# A nanobody against a Vibrio DUF4286 protein, swap by swap

Our target is a DUF4286 domain-containing protein from Vibrio: MILYEVNLSISNEIADDYMAWLKPHIQAMLKFEGFIKAELYQNTEQEDDKTNIVASYYVDNEDNLQAYINEMSADMRADGIKRFGDKCVATRRILKLTNTYTSGDNSAHI

Our starting binder is this nanobody: QVQLVESGGALVQPGGSLRLSCAASGFTFPINLVRWYRQAPGKEREWVAGIVPIIDSTSYEDSVEGRFTISRDDARNTVYLQMNSLKPEDTAVYYCAAVTLRRGRGAIVYWGQGTQVTVSS

Folding the sequences together gives this model.
């Protein structure tokens, strides 16, 4: 499982319009093979003049994500850049799931 | 048999218009991106325009933006390039390319045969 995080710093001026564009854009992203689900988060350390959002995509493996990045990501990003210019800044990182721990996982119980 | 076929290339005068077609057949899976490229004699193939069908998003190389329009007709499985205000420097063989992303197969690019556009007095 791969986590593809898109960190968005959105000018408050365009935040409502951006979110209206972003939600159907996320649905379109989920139609790429290997994209399992997506989550939206608002950053609670929000700046006064910015809305900070994280779009987190869960991708089944790194090869499927890399095919998207190599062949599609520039074109998918170009739509948002054309609409909103420099009023939205995006940074990205890719994380690989290594371990999962749950509160119900109690190895002290035999 | 997956196939892309370009058509509509012709000889036109400067300032004229043409519409190129890229017809897709035999695809049993989605086409994620269609691009137009062109290659002038003695030059490398260069990107001209692209369309992402799922978000209906278009993009253009700077020298053609405002003059060329990429569009699609899903009923005919065809992508168009409307070329207006044609210039002699637009003279080239025009190619369409279909990009497909398949789970476990990576990215596969399919090319058409090309169609000749000549802009001359």
């Amino acid at each position: 499982m791969i986590l593809y995080e898109v960190n968005l710093s959105i000018s408050n001026e365009i935040a409502d319009d951006y979110m209206a564009w972003l939600k159907p854009h996320i649905q379109a992203m989920l139609k790429f093979e290997g994209f399992i689900k997506a989550e939206l988060y608002q950053n609670t350390e929000q700046e006064d003049d910015k809305t900070n959002i994280v779009a987190s995509y869960y991708v089944d493996n790194e090869d499927n994500l890399q095919a998207y990045i190599n062949e599609m990501s520039a074109d998918m990003r170009a739509d948002g850049i054309k609409r909103f210019g420099d009023k939205c800044v995006a940074t990205r990182r890719i994380l690989k799931l290594t371990n999962t721990y749950t509160s119900g996982d109690n190895s002290a119980h035999i | 048999q997956v196939q892309l076929v370009e058509s509509g290339g012709a000889l036109v005068q400067p300032g004229g218009s043409l519409r190129l077609s890229c017809a897709a057949s035999g695809f049993t899976f989605p086409i994620n991106l269609v691009r137009w490229y062109r290659q002038a004699p003695g030059k490398e193939r260069e990107w001209v325009a692209g369309i992402v069908p799922i978000i209906d998003s278009t993009s253009y190389e700077d020298s053609v933006e405002g003059r060329f329009t990429i569009s699609r007709d899903d009923a005919r499985n065809t992508v168009y390039l409307q070329m207006n205000s044609l210039k002699p420097e637009d003279t080239a063989v025009y190619y369409c390319a279909a990009v497909t992303l398949r789970r476990g197969r990576g990215a596969i690019v399919y090319w058409g045969q090309g169609t000749q556009v000549t802009v001359s007095s």

The site is mostly helical. One stretch of the target offers the hydrophobic Y68, M72 and M76 among the acidic E71, D75 and D79, with K82 at its end. Another helix contributes A28 and K31, and nearby loops add F32, E33 and D60.

Every structure and outcome here is computed, and none is measured. Numbering runs sequentially along each chain, without an antibody scheme. Each round starts from the best design so far, which we call the parent.

## CDR2 and the helix end

We begin with S to E at position 57, where the serine rests against the target's D79. The variant ranks higher and becomes the parent. The glutamate reaches target A78 and K82, and its salt bridge with K82 probably offsets its closeness to the acidic D79. Elsewhere, the binder's R35 loses its salt bridge with target D75.

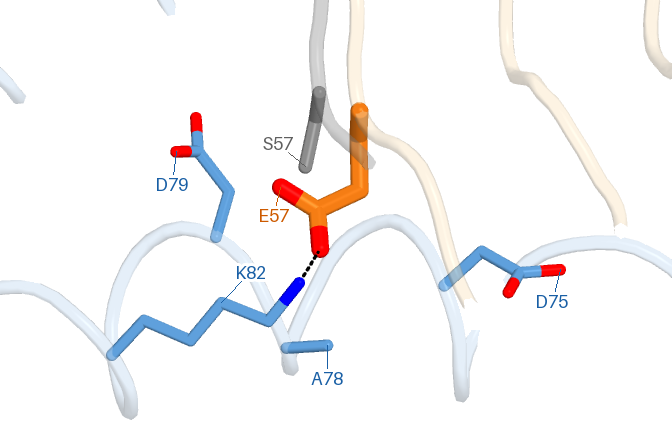
S to E at position 57, with the old side chain gray, the new one orange, and target D75, A78, D79 and K82 blue. Only one of the repeated predictions is pictured each time, with dashes for its possible hydrogen bonds; the text counts only contacts that most of the models share.

Next comes S to N at position 59, a serine that only grazes target D75. The ranking is essentially unchanged, so the parent stays. Asparagine makes hydrogen bonds to target D75 and K82, but surface hydrogen bonds may do little more than replace those made with water.

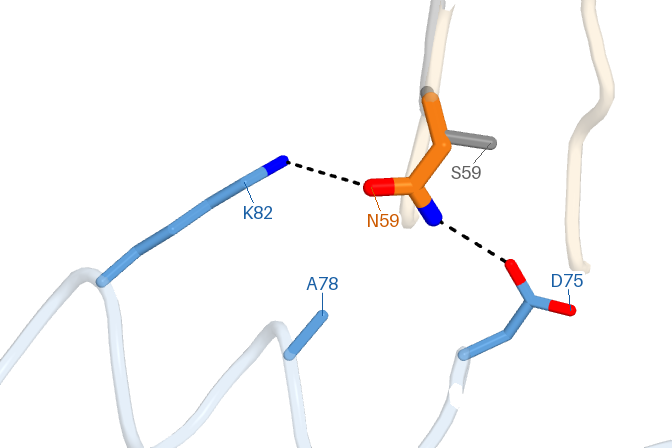
S to N at position 59, beside target D75, A78 and K82.

## CDR3 across the helix and loops

Now we pair V to K at position 99 with A to G at position 107. Both old residues touch target E71, the valine only lightly. The pair scores far below the parent, and no reliable complex emerges. A lysine near a glutamate sounds attractive, but we cannot separate its effect from that of the more flexible glycine.

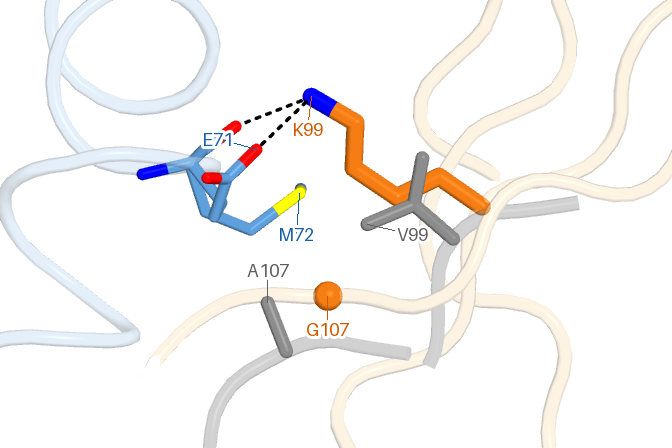
V to K at position 99 and A to G at position 107, near target E71 and M72.

The next round combines I to F at position 55, in CDR2, with R to W at position 103. The isoleucine lies against target M76 and D79, while the arginine has a backbone hydrogen bond to target E33 and a salt bridge with D60. Predicted affinity decreases sharply, and the binder's placement is uncertain. Either the added bulk or the lost charge could be responsible.

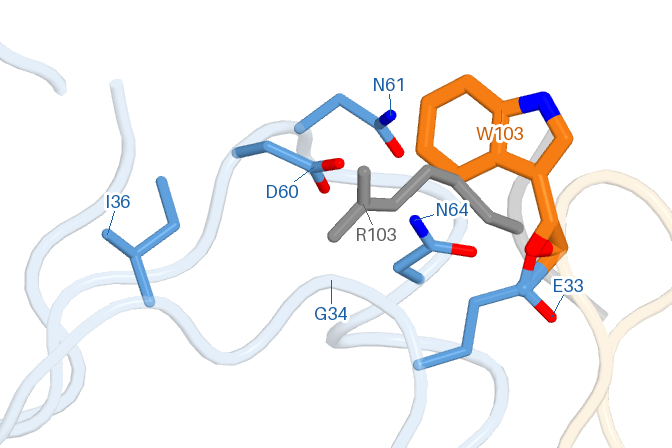
R to W at position 103, with target E33, D60 and their neighbors.

Consider L to K at position 101 together with G to L at position 104. The leucine sits among target F32, A67, Y68, E71 and M72, and the glycine's backbone hydrogen-bonds to target N64. This design ranks much lower, with no trustworthy pose. Burying a charge in a largely hydrophobic patch is a plausible cause, as is crowding the loop at the glycine.

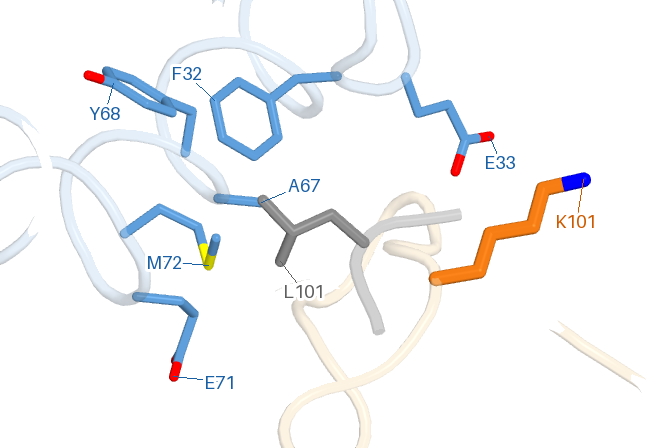
L to K at position 101, among target F32, A67, Y68 and M72.

Then we have F to K at position 29, in CDR1, with R to Y at position 103. The phenylalanine just brushes target E33, and the arginine holds target E33 and D60. The variant is predicted to bind far worse and cannot be placed reliably. Losing the salt bridge is again a suspect, though the phenylalanine may also support the shape of CDR1.

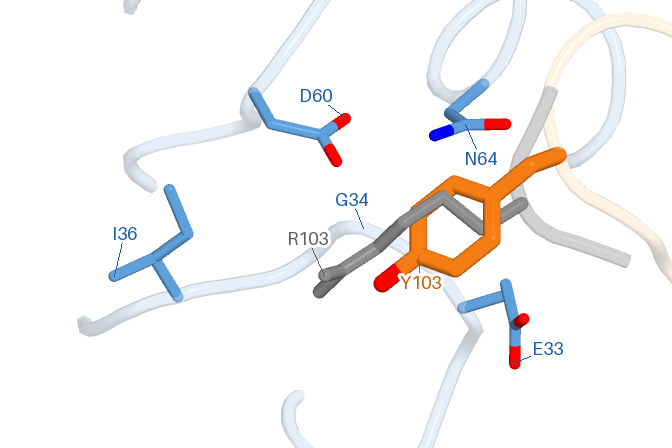
R to Y at position 103, near target E33, D60 and N64.

## The helix face around target E71 and M72

What about L to I at position 33, where the leucine leans on target M72? It scores below the parent. Isoleucine touches the same methionine, so the contacts do not explain the drop.

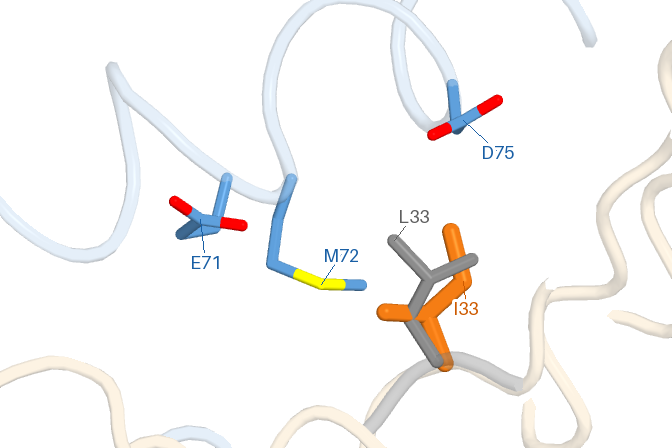
L to I at position 33, facing target E71, M72 and D75.

We turn to V to W at position 99, replacing the valine at the fringe of target E71. The design ranks far lower. Without a dependable structure, we have no contacts to tell us why.

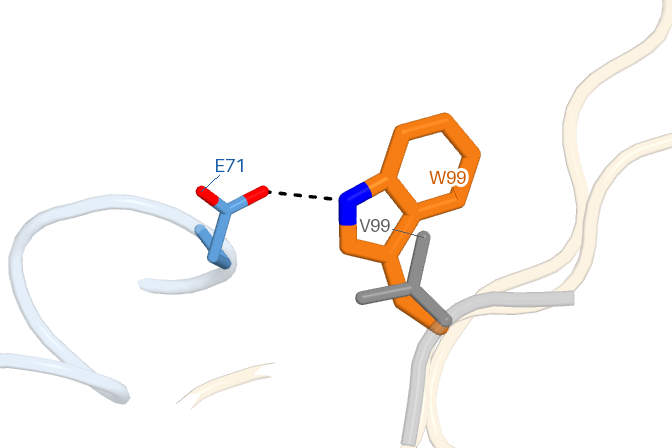
V to W at position 99, beside target E71.

This round joins S to N at position 59 with V to W at position 99. The old residues make only glancing contact with target D75 and E71, respectively. Predicted affinity increases, and both swaps enter the parent.

The asparagine hydrogen-bonds to target K82, and the tryptophan lies against target E71. The binder's R35 moves its salt bridge from target E71 back to D75 and hydrogen-bonds to the E71 backbone. Since neither swap helps alone, the gain belongs to the pair, perhaps through a small shift in how the binder sits.

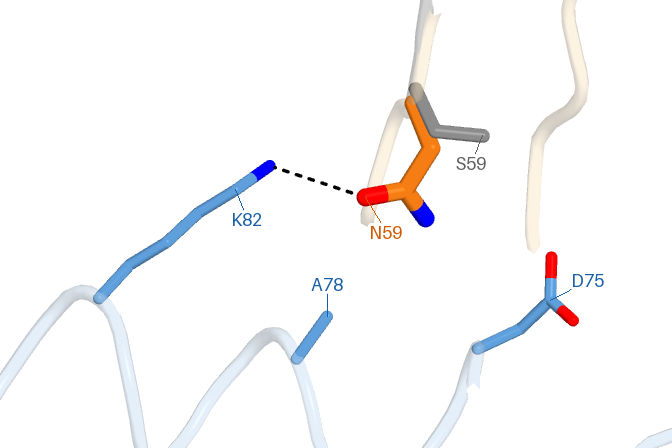
S to N at position 59, with target D75, A78 and K82.

## The rim and the center of the site

At the rim we try G to S at position 106, a glycine that skims target N64 and A67. The variant scores far below the new parent, and its binding mode is unresolved. The loop may need a backbone shape that glycine adopts easily, or it may lack room for a side chain.

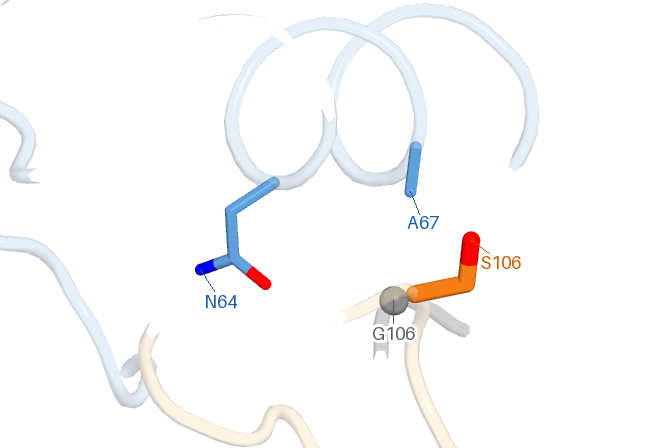
G to S at position 106, overlaid on the parent's pose near target N64 and A67.

In the center, the swap is R to S at position 35. This arginine engages both the charge of target D75 and the backbone of target E71. Predicted affinity decreases steeply, and no convincing complex appears. Serine is short and neutral, so it probably supplies neither interaction.

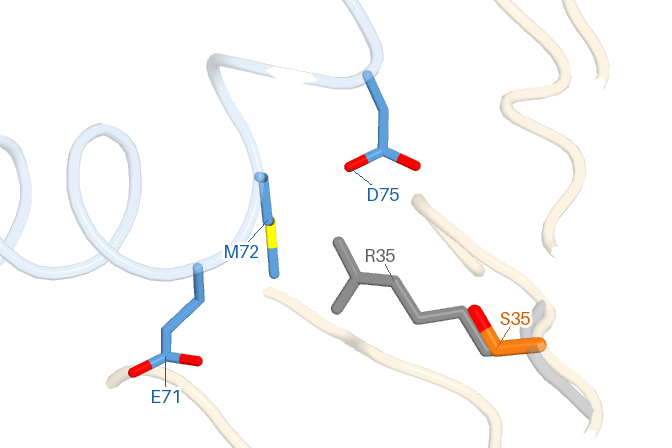
R to S at position 35, overlaid on the parent's pose with target E71, M72 and D75.

Next is W to K at position 99, where the ring rests on target E71. The design ranks lower. Lysine forms a salt bridge with E71 and a hydrogen bond to its backbone, but the binder's R35 loses its own bond to that backbone, and the binder's V52 leaves target D75 and M76. The new charge pair apparently does not repay those losses and the missing ring.

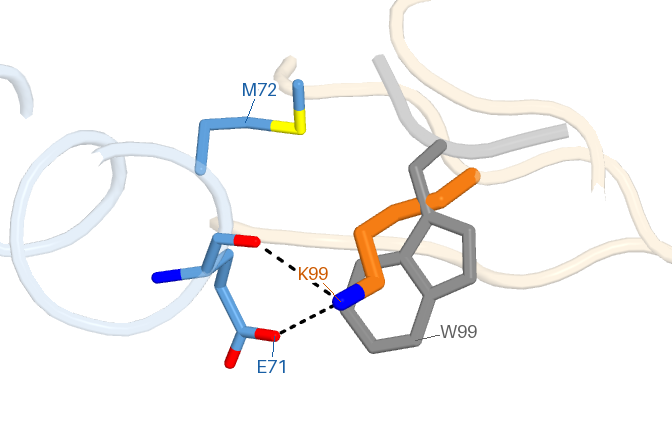
W to K at position 99, next to target E71 and M72.

Now take R to D at position 35 with T to D at position 100. The arginine holds target E71 and D75, while the threonine scarcely reaches target M72. The pair is predicted to bind much worse, with no settled pose. Repulsion from the acidic helix is a likely cause, although the serine swap shows that losing the arginine is already costly.

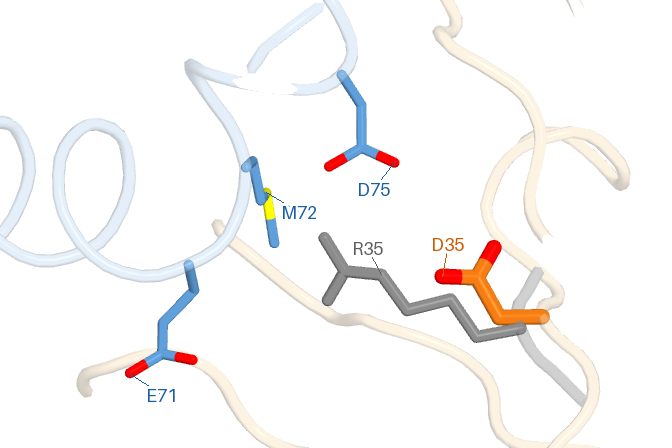
R to D at position 35, laid onto the parent's pose beside target E71, M72 and D75.

Another pairing is T to I at position 100 with R to P at position 103. The threonine grazes target M72, and the arginine bonds to target E33 and D60. This variant ranks far below the parent and yields no credible arrangement. Proline lacks both a positive charge and a backbone NH, which could explain the result, but the isoleucine may contribute.

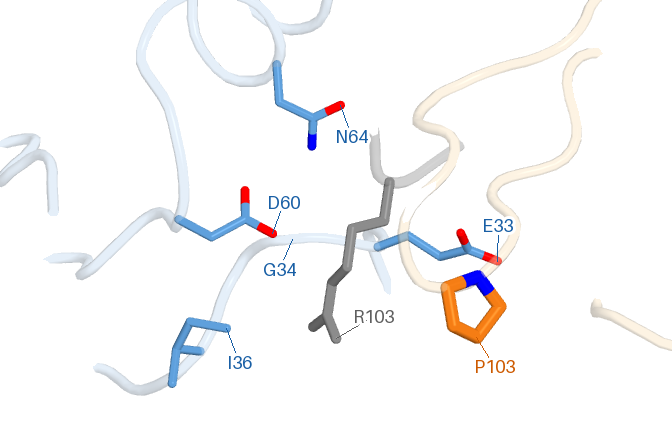
R to P at position 103, laid onto the parent's pose near target E33 and D60.

## The nonpolar contacts and their border

We move to V to Y at position 52, a valine nestled against target D75 and M76. The design scores much lower, and its pose is uncertain. The space against the helix may be too tight for an aromatic ring.

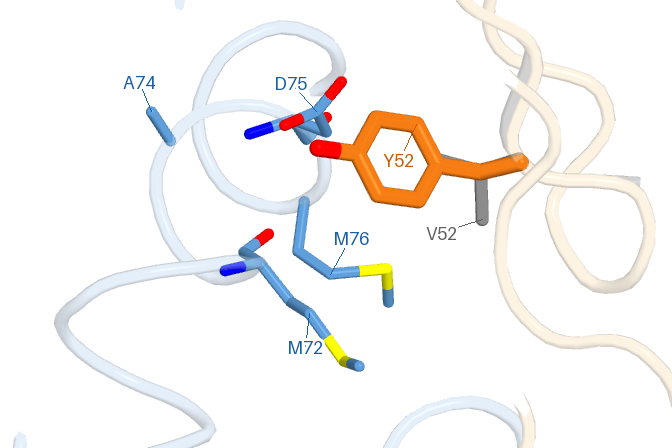
V to Y at position 52, superimposed on the parent's pose with target M72, D75 and M76.

L to I at position 33 comes up again, with the leucine now touching both target M72 and D75. The variant scores above the parent and replaces it.

Isoleucine keeps the same partners, and the changes lie elsewhere. The binder's N32 gains a hydrogen bond to the backbone of target K31, binder I55 trades target M76 for P24 and A28, and binder E57 loses packing with target A78 and K82. Because this swap ranks lower on the earlier parent, its benefit seems to depend on the binder's N59 and W99 background.

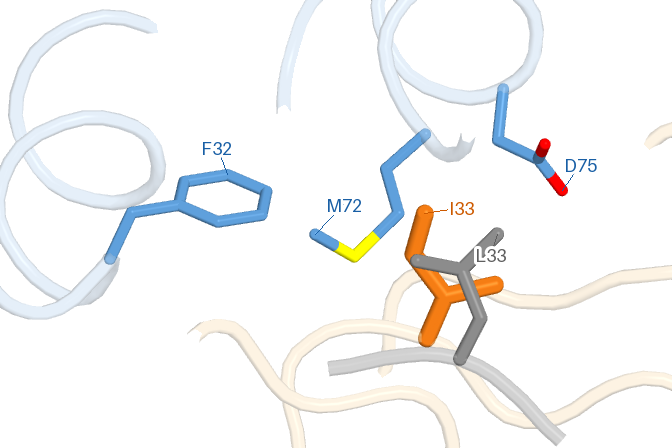
L to I at position 33, with target F32, M72 and D75.

The same exchange follows in CDR3: L to I at position 101. Here the leucine is surrounded by target F32, F35, N64, A67, Y68 and M72. Predicted affinity decreases greatly. Isoleucine loses F35 and N64, and a new salt bridge between binder E65 and target K82 does not make up the difference. Branching closer to the backbone probably fills this pocket less well.

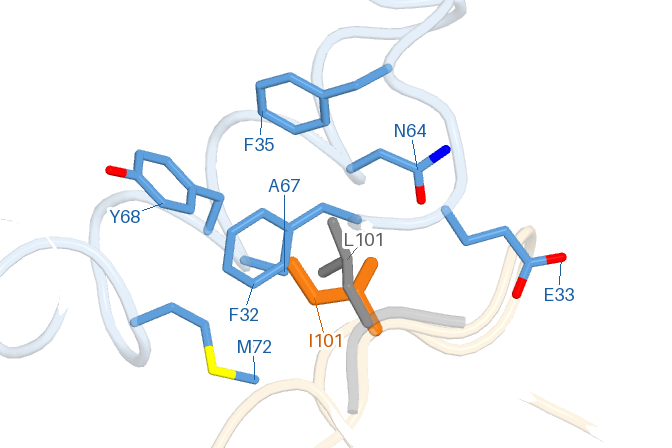
L to I at position 101, among target F32, F35, N64, A67, Y68 and M72.

Back in CDR2, we try V to K at position 52, where the valine still meets target D75 and M76. The variant ranks far lower, with no reliable placement. Lysine, like tyrosine, is larger and more polar than valine, which suggests that a compact hydrophobic fit matters here despite the nearby acids.

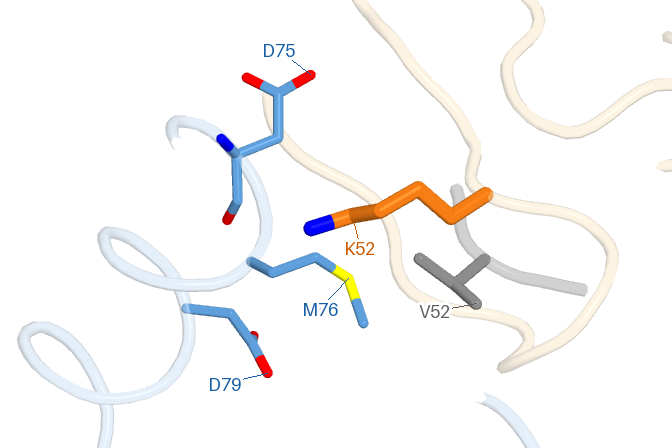
V to K at position 52, facing target D75, M76 and D79.

Then comes N to H at position 59, where the asparagine now rests on target A78. The design scores about level with the parent, which we keep. Histidine retains A78 and adds a hydrogen bond to target D75, so once again a new polar contact here brings no clear gain.

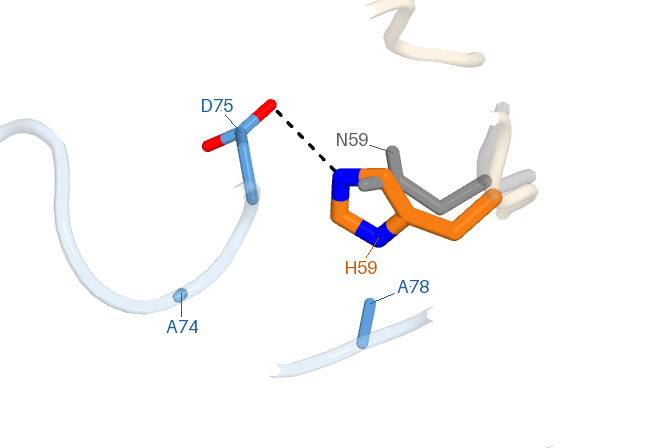
N to H at position 59, beside target A74, D75 and A78.

## The whole interface

The best design carries S to E at position 57, S to N at position 59, V to W at position 99 and L to I at position 33. It ranks far higher than the start, and its interface is predicted with confidence.

Here is its sequence: QVQLVESGGALVQPGGSLRLSCAASGFTFPINIVRWYRQAPGKEREWVAGIVPIIDETNYEDSVEGRFTISRDDARNTVYLQMNSLKPEDTAVYYCAAWTLRRGRGAIVYWGQGTQVTVSS

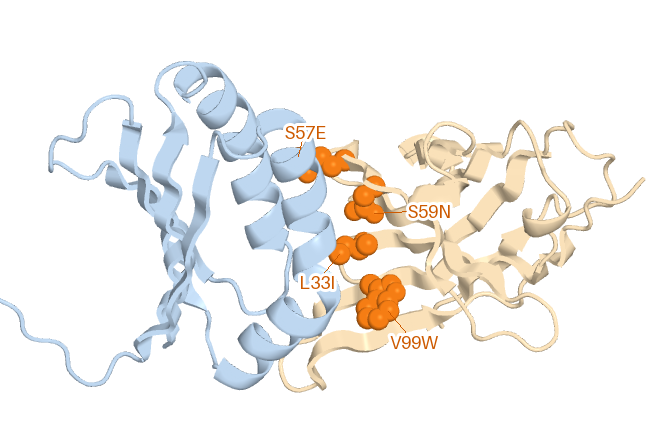
The final complex, with the target pale blue, the binder pale orange, and the side chains that differ from the start as orange spheres.

So what does this target want? The predictions favor leucine at binder position 101, filling the pocket around target F32, Y68 and M72, and arginine at 35, pairing with target D75. They favor a compact valine at 52 against target M76, and glycine at 106. The binder's R102 and R103 meet target E33 and D60, although R102 is never swapped and R103 changes only alongside other residues.

Other preferences depend on context. Tryptophan at binder position 99 covers target E71 and M72 but helps only together with asparagine at 59, and isoleucine at 33 helps only once both are present. Histidine then serves about equally well at 59. Glutamate is favored over serine at 57, where it first pairs with target K82 and ends up hydrogen-bonded to target W21.

The predictions argue against large or charged residues at binder position 52, against reshaping the leucine at 101, and against giving up the arginine at 35 or, less certainly, the one at 103. Nor do they reward adding lysine simply because the site is acidic: every design here that introduces one ranks below its parent.